# Fitting an antibody to a greasy, charged helix on a Saprospira protein

How does an antibody cover a surface where oily and charged side chains sit side by side? Burying hydrocarbon is favourable, but burying a charge or an amide costs energy unless a partner replaces the lost water. This site on a muconolactone isomerase domain-containing protein from Saprospira poses both problems.

Target sequence: MENYYMLEFEVPAEMQSHVEARSAEHHAKVEELMAQGRIQSFSYSANALRSWAIVRASSAIEVMRLIQELPLQDCMIPSIISLESHHAAAPALAVAAQ

Starting antibody Fv: VH: QVQLQQSGAELVKPGASVKLSCKASGYNFTGSASYWVKQRPGQGLEWIGEIWPFNDLTNFNEKFKSKATLTVDKSSSTAYMQLSSLTSEDSAVYYCTRGPHLEYWGQGTLVTVSA VL: DIQMTQSPASLSVSVGETVTITCRASENVGDKLAWYQQKQGKSPQLLVYAASKLADGVPSRFSGSGSGTQYSLKINSLQSEDFGSYYCQHNRGEWITFGGGTKLEIK

Predicted complex (target, then binder):
Amino acid sequence: MENYYMLEFEVPAEMQSHVEARSAEHHAKVEELMAQGRIQSFSYSANALRSWAIVRASSAIEVMRLIQELPLQDCMIPSIISLESHHAAAPALAVAAQ
Amino acid sequence: QVQLQQSGAELVKPGASVKLSCKASGYNFTGSASYWVKQRPGQGLEWIGEIWPFNDLTNFNEKFKSKATLTVDKSSSTAYMQLSSLTSEDSAVYYCTRGPHLEYWGQGTLVTVSA
Amino acid sequence: DIQMTQSPASLSVSVGETVTITCRASENVGDKLAWYQQKQGKSPQLLVYAASKLADGVPSRFSGSGSGTQYSLKINSLQSEDFGSYYCQHNRGEWITFGGGTKLEIK
């Protein structure tokens, strides 16, 4: 059975220009991982210099391997928290099909 | 430029232990795993295990779980593998490798176990 | 653990020929499949990752294909520098497994 993980990425202030330079590549990779169902959600706050992701994986090792795939992984400080439960609103298409 | 520099060849006796090193440069040592691979003479590649410097988490091929111990020194960007209770079966070249696709490889360390 | 069966184990071919090496996984590995070349006395070098993507600097005569449980590495118009050993590798889930290897020898 797979588990849910909350990922929080902190961007050090000195890394902001590196993040800006590679932001498009990073978001393209996040979209790819979302299409594969590995990333469930992704959020970014410019004023907090943080991003968050909910990840579905069978183990912490798989989460770490996912983090290693991210273009900005060397510009960010990750935190990984195992989640006991995860609930999200149904996708609009799934709701329409009811 | 990513470089992985491994320690020099070892000649050791059966029953001894050996500690191999792999120093990384030009790469984010803390944010990625170090992987270790064994290759006996004239044979294929065999994954031993991995260590994540971020949290010291390890993952092993079950075959090597009691043979190998993995550690890291983040301040020197160096990964270590200790092989214990050496036998002739442990005579091999040992590689360290890194990257999401294991694309960066050290030059290998030859370990020879001889009476 | 996912088993990897690589074939053929060895192959004797001439420069200019086209070669296909196959790798079969016991379970679906998706795009978690890579190919490596190892020349005698050297470290392995990545050729293909994500099943079909060429690594930087790899000549276009190399190509990877496949999905699910069946994967292939194709070498068009073999060159003299292409002789050596080739390995497939998966890293799906927690395991990393190499195929048994294919030794490519000059005929």

Nobody has made or assayed these antibodies, so every structure and binding effect here is a prediction. Heavy and light chain residues carry H: and L:, and target residues have no prefix. Numbering runs sequentially along each chain rather than following an antibody scheme.

The site centres on a helix bearing hydrophobic I61 and M64, charged E62, R65 and E69, and polar Q68. Beside it, a loop from Q73 to M76 leads into a strand containing P78. Each mutant is compared with the parent, the best design so far.

## H:G31L/H:A33G

What happens when CDR-H1 gains a leucine and loses a methyl group? The modelled interface improves greatly. H:G31 only grazed Q73, whereas leucine packs against P78, plausibly burying more hydrophobic surface. H:G33 keeps the backbone hydrogen bond to Q68, although H:Y35 loses its own bond to that residue. Neither mutation can be credited alone, and both pass into the new parent.

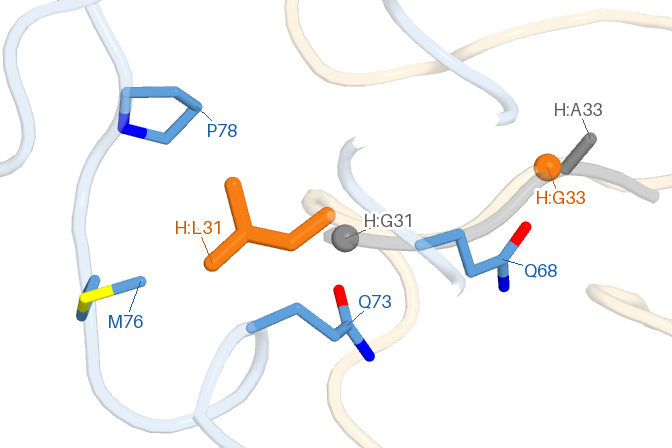
H:G31L/H:A33G near target Q68, Q73, M76 and P78, with old side chains gray, new ones orange and target residues blue. Only one of the repeated predictions is pictured each time, with dashes for its possible hydrogen bonds; the text counts only contacts that most of the models share.

## H:W52M/L:D31T

Can methionine replace tryptophan in CDR-H2, alongside a threonine in CDR-L1? By the model, this mutant is far less likely to bind. H:W52 lay against M64, R65 and Q68. Methionine reaches I61, M64 and Q68, but a flexible chain may cover the helix less well than a flat ring. L:D31T removes a possible repulsion with E32, along with a hydrogen bond to Q36.

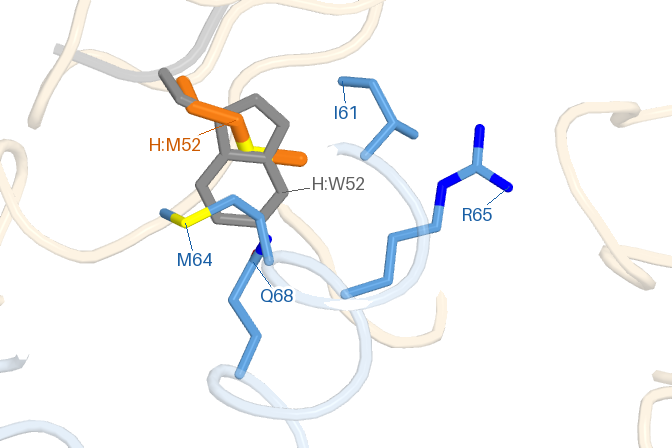
H:W52M beside target I61, M64, R65 and Q68.

## H:P100D/L:G93E

How does an added acid in each CDR3 fare? The modelled interface deteriorates. H:P100 packed on Q68 and E69, while aspartate retains only Q68. L:G93 made backbone hydrogen bonds to E62 and R65, and glutamate keeps only the latter. Both new charges arrive near target acids, so repulsion is a reasonable suspect.

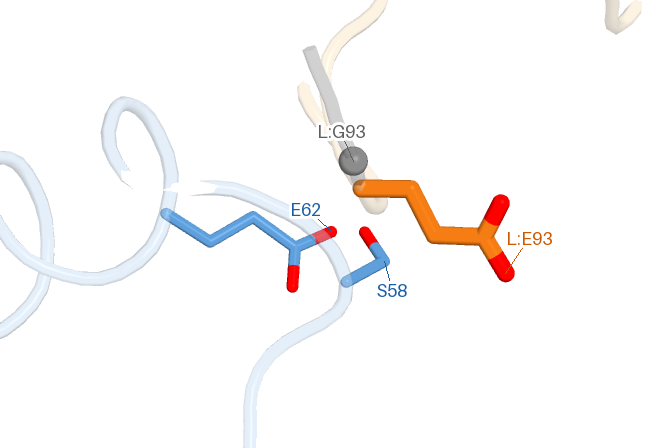
L:G93E with target S58 and E62.

## L:K32R/L:E94P

What about arginine in CDR-L1 and proline in CDR-L3? The modelled interface is essentially unchanged, and the parent stays. Arginine loses lysine's salt bridge to E69 and sits near positive R65 as well as R38. Proline gives up glutamate's contacts with S59 but preserves the backbone bond to R65. The lost contacts may matter little, unless the mutations offset each other.

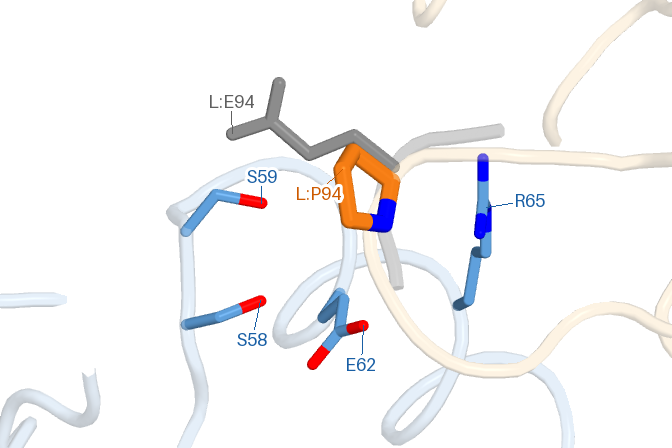
L:E94P among target S58, S59, E62 and R65.

## H:L57W/H:P100N

Does tryptophan in CDR-H2 work with asparagine in CDR-H3? Binding becomes much less likely, by the model, which finds no reliable placement for the antibody. The parent's H:L57 rests on A60 and I61, and its H:P100 on Q68 and E69. Crowding by tryptophan or the loss of a nonpolar contact could be responsible, but there are no trustworthy new contacts to check.

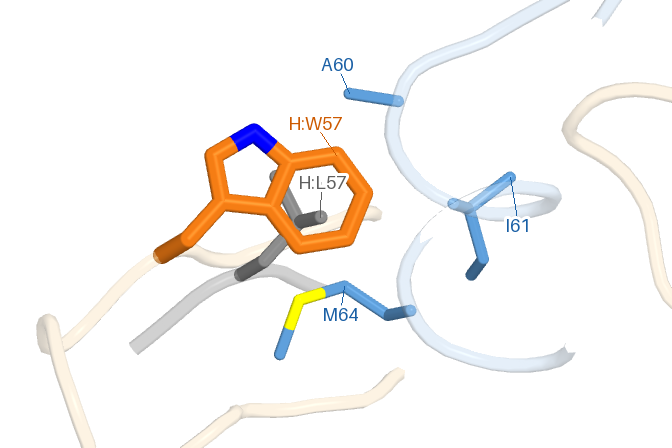
H:L57W with target A60, I61 and M64.

## H:Y35E/H:T58N

What follows from glutamate in CDR-H1 and asparagine in CDR-H2? The modelled interface gets worse. H:Y35 brushed R65 and Q68, and glutamate finds no stable partner. H:58 only skims I61 either way. Elsewhere, L:I96 loses its packing on R65 and L:G93 its bond to E62, so the harm may be indirect.

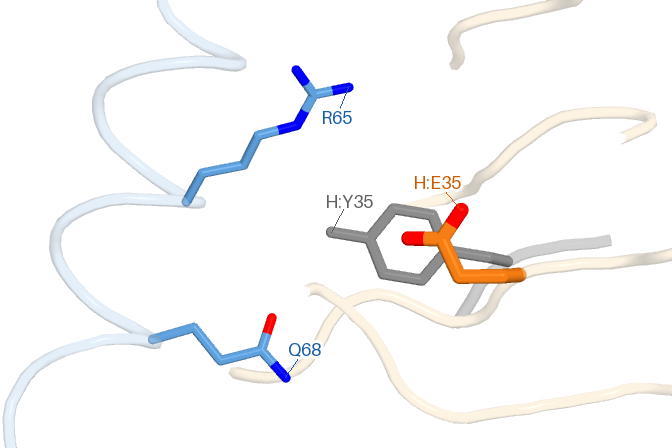
H:Y35E near target R65 and Q68.

## H:E50Q/H:F54Y

Does CDR-H2 tolerate an acid turned amide and an added hydroxyl? The modelled interface deteriorates sharply, leaving no dependable arrangement of the complex. H:E50 packed on I61 and formed a salt bridge with R65, which neutral glutamine cannot reproduce. H:F54 packed on M64 and P78, where a hydroxyl might be awkward. The lost charge is a plausible cause, though it is not isolated.

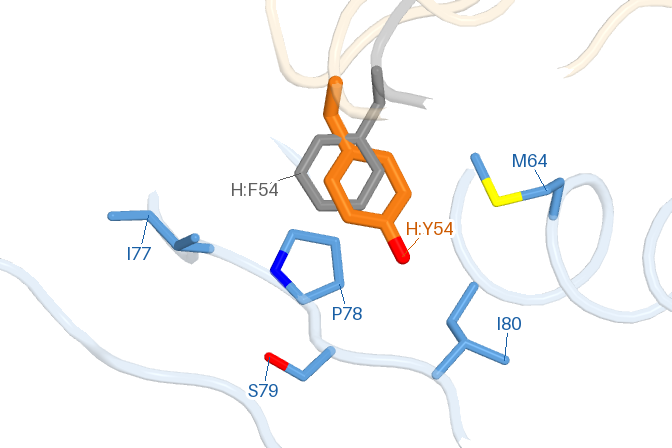
H:F54Y beside target M64, I77, P78 and I80.

## H:N59D/L:E94Y

What do aspartate in CDR-H2 and tyrosine in CDR-L3 bring? They make the mutant much less likely to bind, by the model. H:D59 still packs on I61, now putting a charge against hydrocarbon. L:Y94 stays against S59 and bonds to the S58 backbone, but loses glutamate's hydrogen bond to S59 and the backbone bond to R65. Proline kept that R65 bond, suggesting it is the more important one.

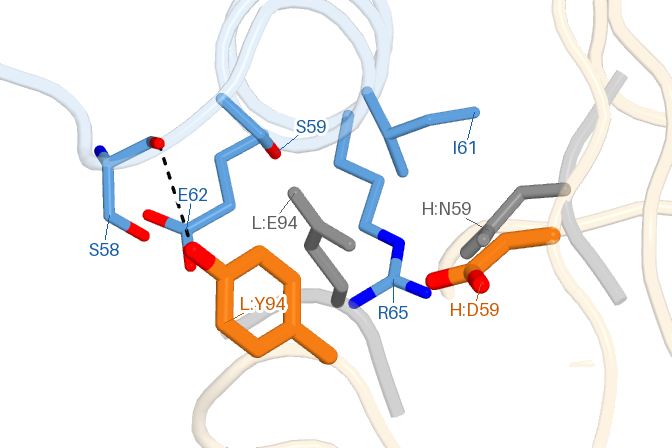
L:E94Y/H:N59D with target S58, S59, I61, E62 and R65.

## H:F54N/L:E94Y

And if the same tyrosine comes with asparagine in CDR-H2? Again the modelled interface deteriorates severely. Small, polar H:N54 hardly reaches M64 and P78, which phenylalanine covered. L:Y94 once more trades the R65 backbone bond for one to S58, and L:G93 loses E62. The repeat casts suspicion on tyrosine without clearing either partner mutation.

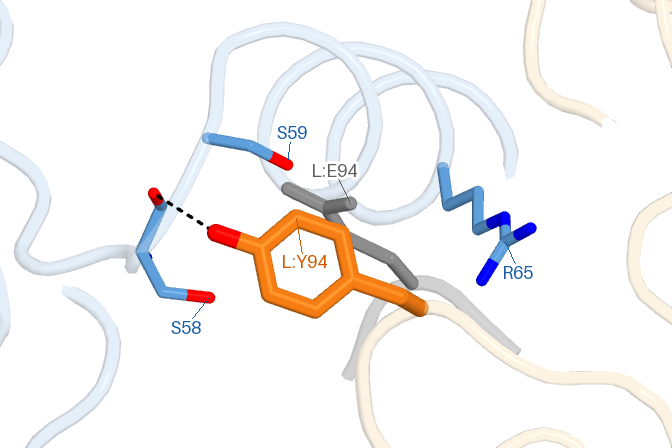
L:E94Y near target S58, S59 and R65.

## H:L31H/H:W52F

How do histidine in CDR-H1 and a smaller aromatic in CDR-H2 perform? This mutant is less likely to bind, by the model. Histidine exchanges leucine's packing on P78 for hydrogen bonds to the Q73 and M76 backbones. H:F52 keeps tryptophan's partners and adds I61, while H:E50 loses that contact. The new hydrogen bonds may not repay the cost of shedding water.

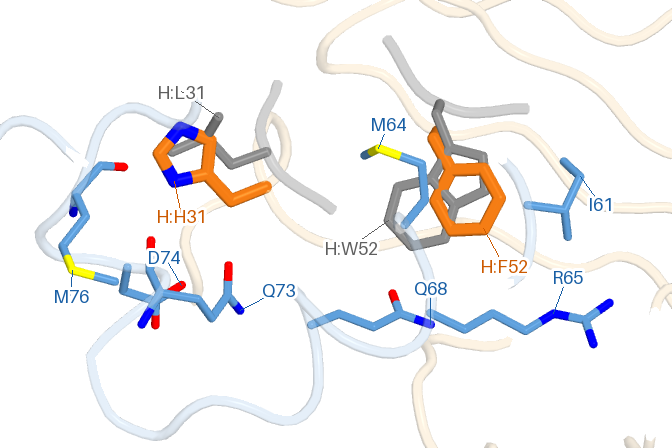
H:W52F/H:L31H with target I61, M64, R65, Q68, Q73 and M76.

## H:E50D/L:G93H

What comes of a shorter acid in CDR-H2 and histidine in CDR-L3? The modelled interface is far worse, and the antibody has no convincing position. Aspartate keeps the charge of H:E50 but may fall short of R65. Histidine adds bulk where glycine brought the backbone up to E62 and R65. Either could disrupt binding in the model.

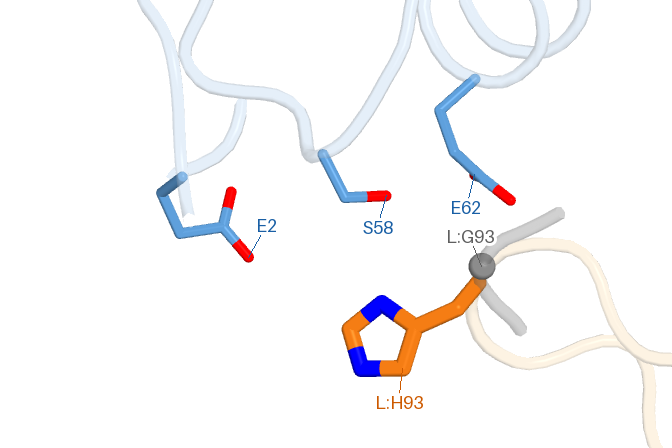
L:G93H with target E2, S58 and E62.

## H:N28Y/L:G93R

What is the effect of tyrosine in CDR-H1 with arginine in CDR-L3? By the model, binding is less likely. H:Y28 packs on Q73 and D74, where asparagine just brushed D74. L:R93 keeps the backbone bond to R65 but loses E62, exactly as glutamate did. Since opposite charges share that loss, having a side chain at all may be the problem.

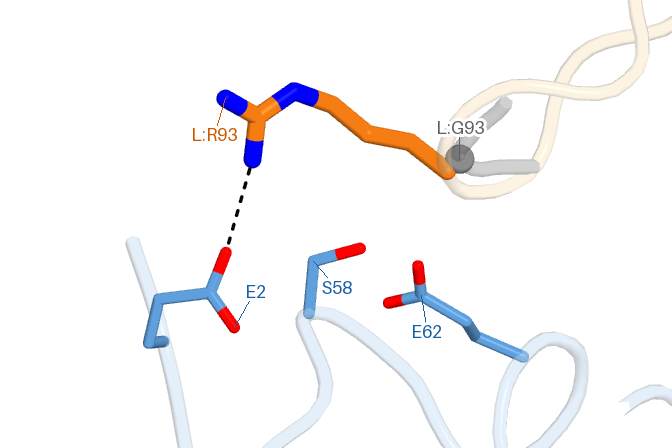
L:G93R near target E2, S58 and E62.

## H:F54A/H:P100Q

Can CDR-H2 take alanine while CDR-H3 takes glutamine? The modelled interface deteriorates a great deal. Alanine makes no lasting contact, abandoning M64 and P78, and glutamine keeps E69 but loses proline's packing on Q68. Light chain contacts with E32 and Q36 also vanish. Reduced hydrophobic burial at both mutated positions is a likely contributor.

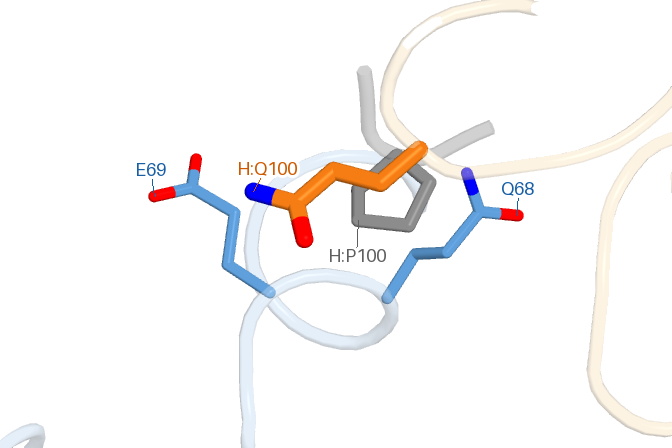
H:P100Q beside target Q68 and E69.

## H:S32T/H:Y35L

How does CDR-H1 respond to threonine and leucine? The modelled interface worsens. H:S32 hydrogen-bonded to Q68, whereas threonine merely packs against it, perhaps because its methyl group reorients the hydroxyl. H:L35 loses tyrosine's faint contact with R65 and Q68. That contact alone explains little, so the ring may help support neighbouring loops.

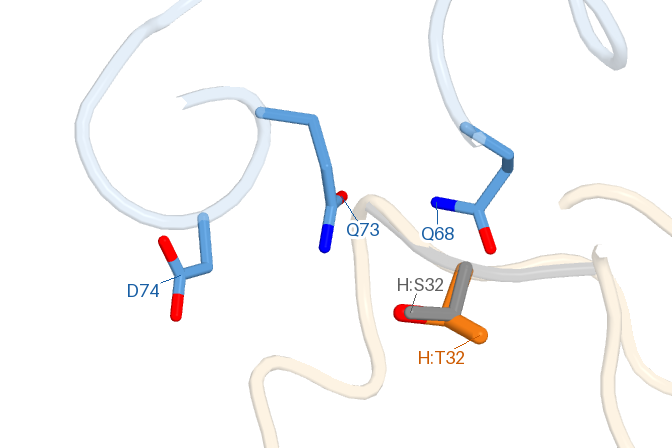
H:S32T with target Q68, Q73 and D74.

## H:W52Y/L:I96W

What about tyrosine in CDR-H2 and tryptophan in CDR-L3? The mutant is more likely to bind, by the model, and becomes the parent. H:Y52 keeps M64 and Q68 and trades R65 for I61. L:W96 packs on R65 as isoleucine did, but an aromatic face may suit arginine's flat, positive end better. Meanwhile H:L31 moves from P78 to D74 and gains a backbone bond to Q68, and H:F54 leaves M64. The credit belongs to the pair.

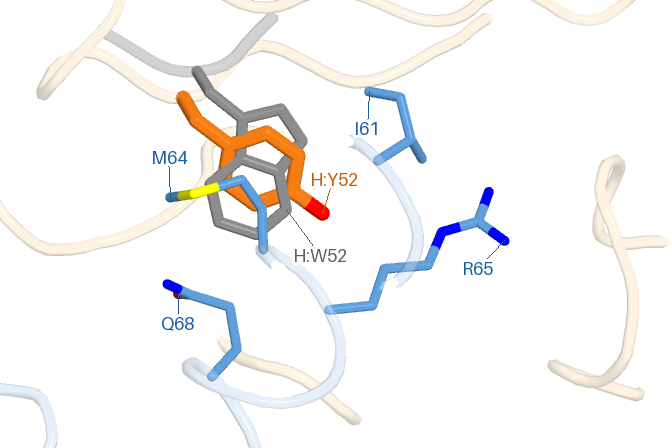
H:W52Y beside target I61, M64, R65 and Q68.

## H:F54I/H:P100L

How do isoleucine in CDR-H2 and leucine in CDR-H3 fare? The modelled interface improves, and both mutations carry forward. Isoleucine retains phenylalanine's packing on P78 while giving up I77. Proline touches only Q68 in this parent, and leucine extends to E69. Unlike the polar or tiny replacements tried earlier, both offer substantial hydrocarbon, which may explain the gain.

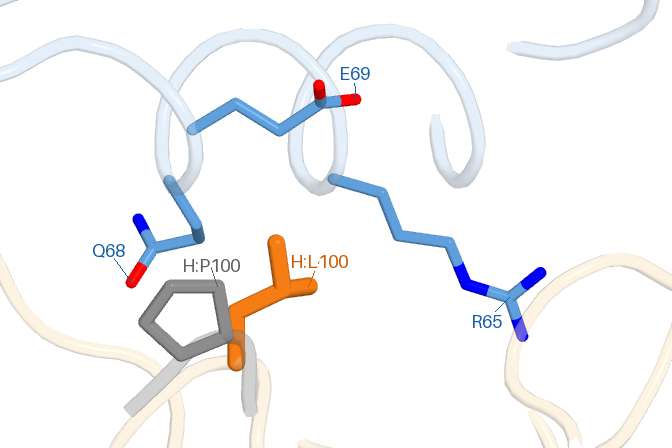
H:P100L with target R65, Q68 and E69.

## H:L31R/H:E50M

What happens with arginine in CDR-H1 and methionine in CDR-H2? Binding is far less likely, by the model, and no credible complex emerges. Arginine puts a charge where leucine packed on D74 and M76. Methionine could cover I61 but cannot pair with the charge of R65. Every H:E50 replacement has ended this way, although each came with another mutation.

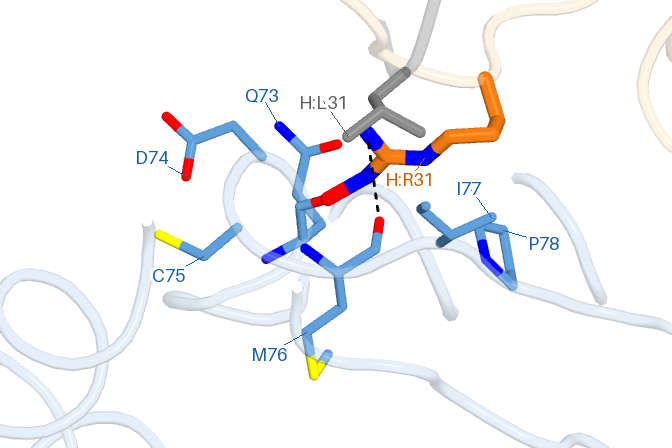
H:L31R near target Q73, D74, M76 and P78.

## What this target wants from a binder

The best design combines H:G31L/H:A33G/H:W52Y/H:F54I/H:P100L/L:I96W. It has a confidently predicted interface and is far more likely to bind than the starting antibody, by the model.

Final sequence: VH: QVQLQQSGAELVKPGASVKLSCKASGYNFTLSGSYWVKQRPGQGLEWIGEIYPINDLTNFNEKFKSKATLTVDKSSSTAYMQLSSLTSEDSAVYYCTRGLHLEYWGQGTLVTVSA VL: DIQMTQSPASLSVSVGETVTITCRASENVGDKLAWYQQKQGKSPQLLVYAASKLADGVPSRFSGSGSGTQYSLKINSLQSEDFGSYYCQHNRGEWWTFGGGTKLEIK

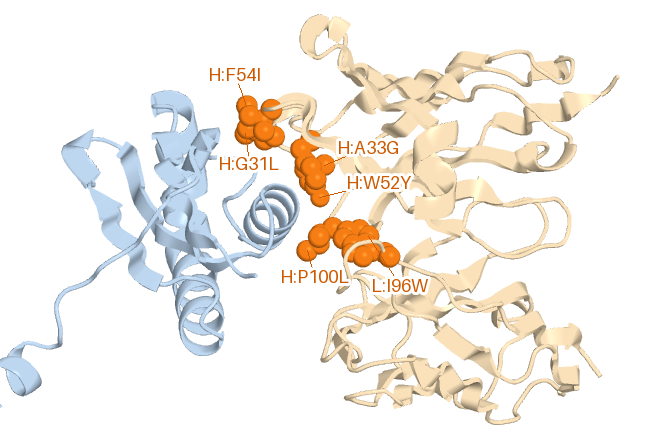
The final complex, with the target pale blue, the binder pale orange and side chains that differ from the start as orange spheres.

Because the mutations came in pairs, preferences at single positions are inferences. The predictions favor surrounding R65 with a glutamate salt bridge from H:50, tryptophan packing from L:96, and backbone hydrogen bonds from L:93 and L:94. Glycine does best at L:93, while L:94 accepts glutamate or proline. Q68 takes backbone bonds from H:L31 and H:G33.

Around these polar anchors, the predictions favor nonpolar cover: tyrosine at H:52 over I61 and M64, leucine at H:57 on A60 and I61, isoleucine at H:54 on P78, leucine at H:31 against D74 and M76, and leucine at H:100 across Q68 and E69.

They argue against shortening or neutralizing H:E50, adding a side chain at L:93, putting tyrosine at L:94, removing the ring at H:35 or H:52, and placing polar residues at H:31, H:54 or H:100.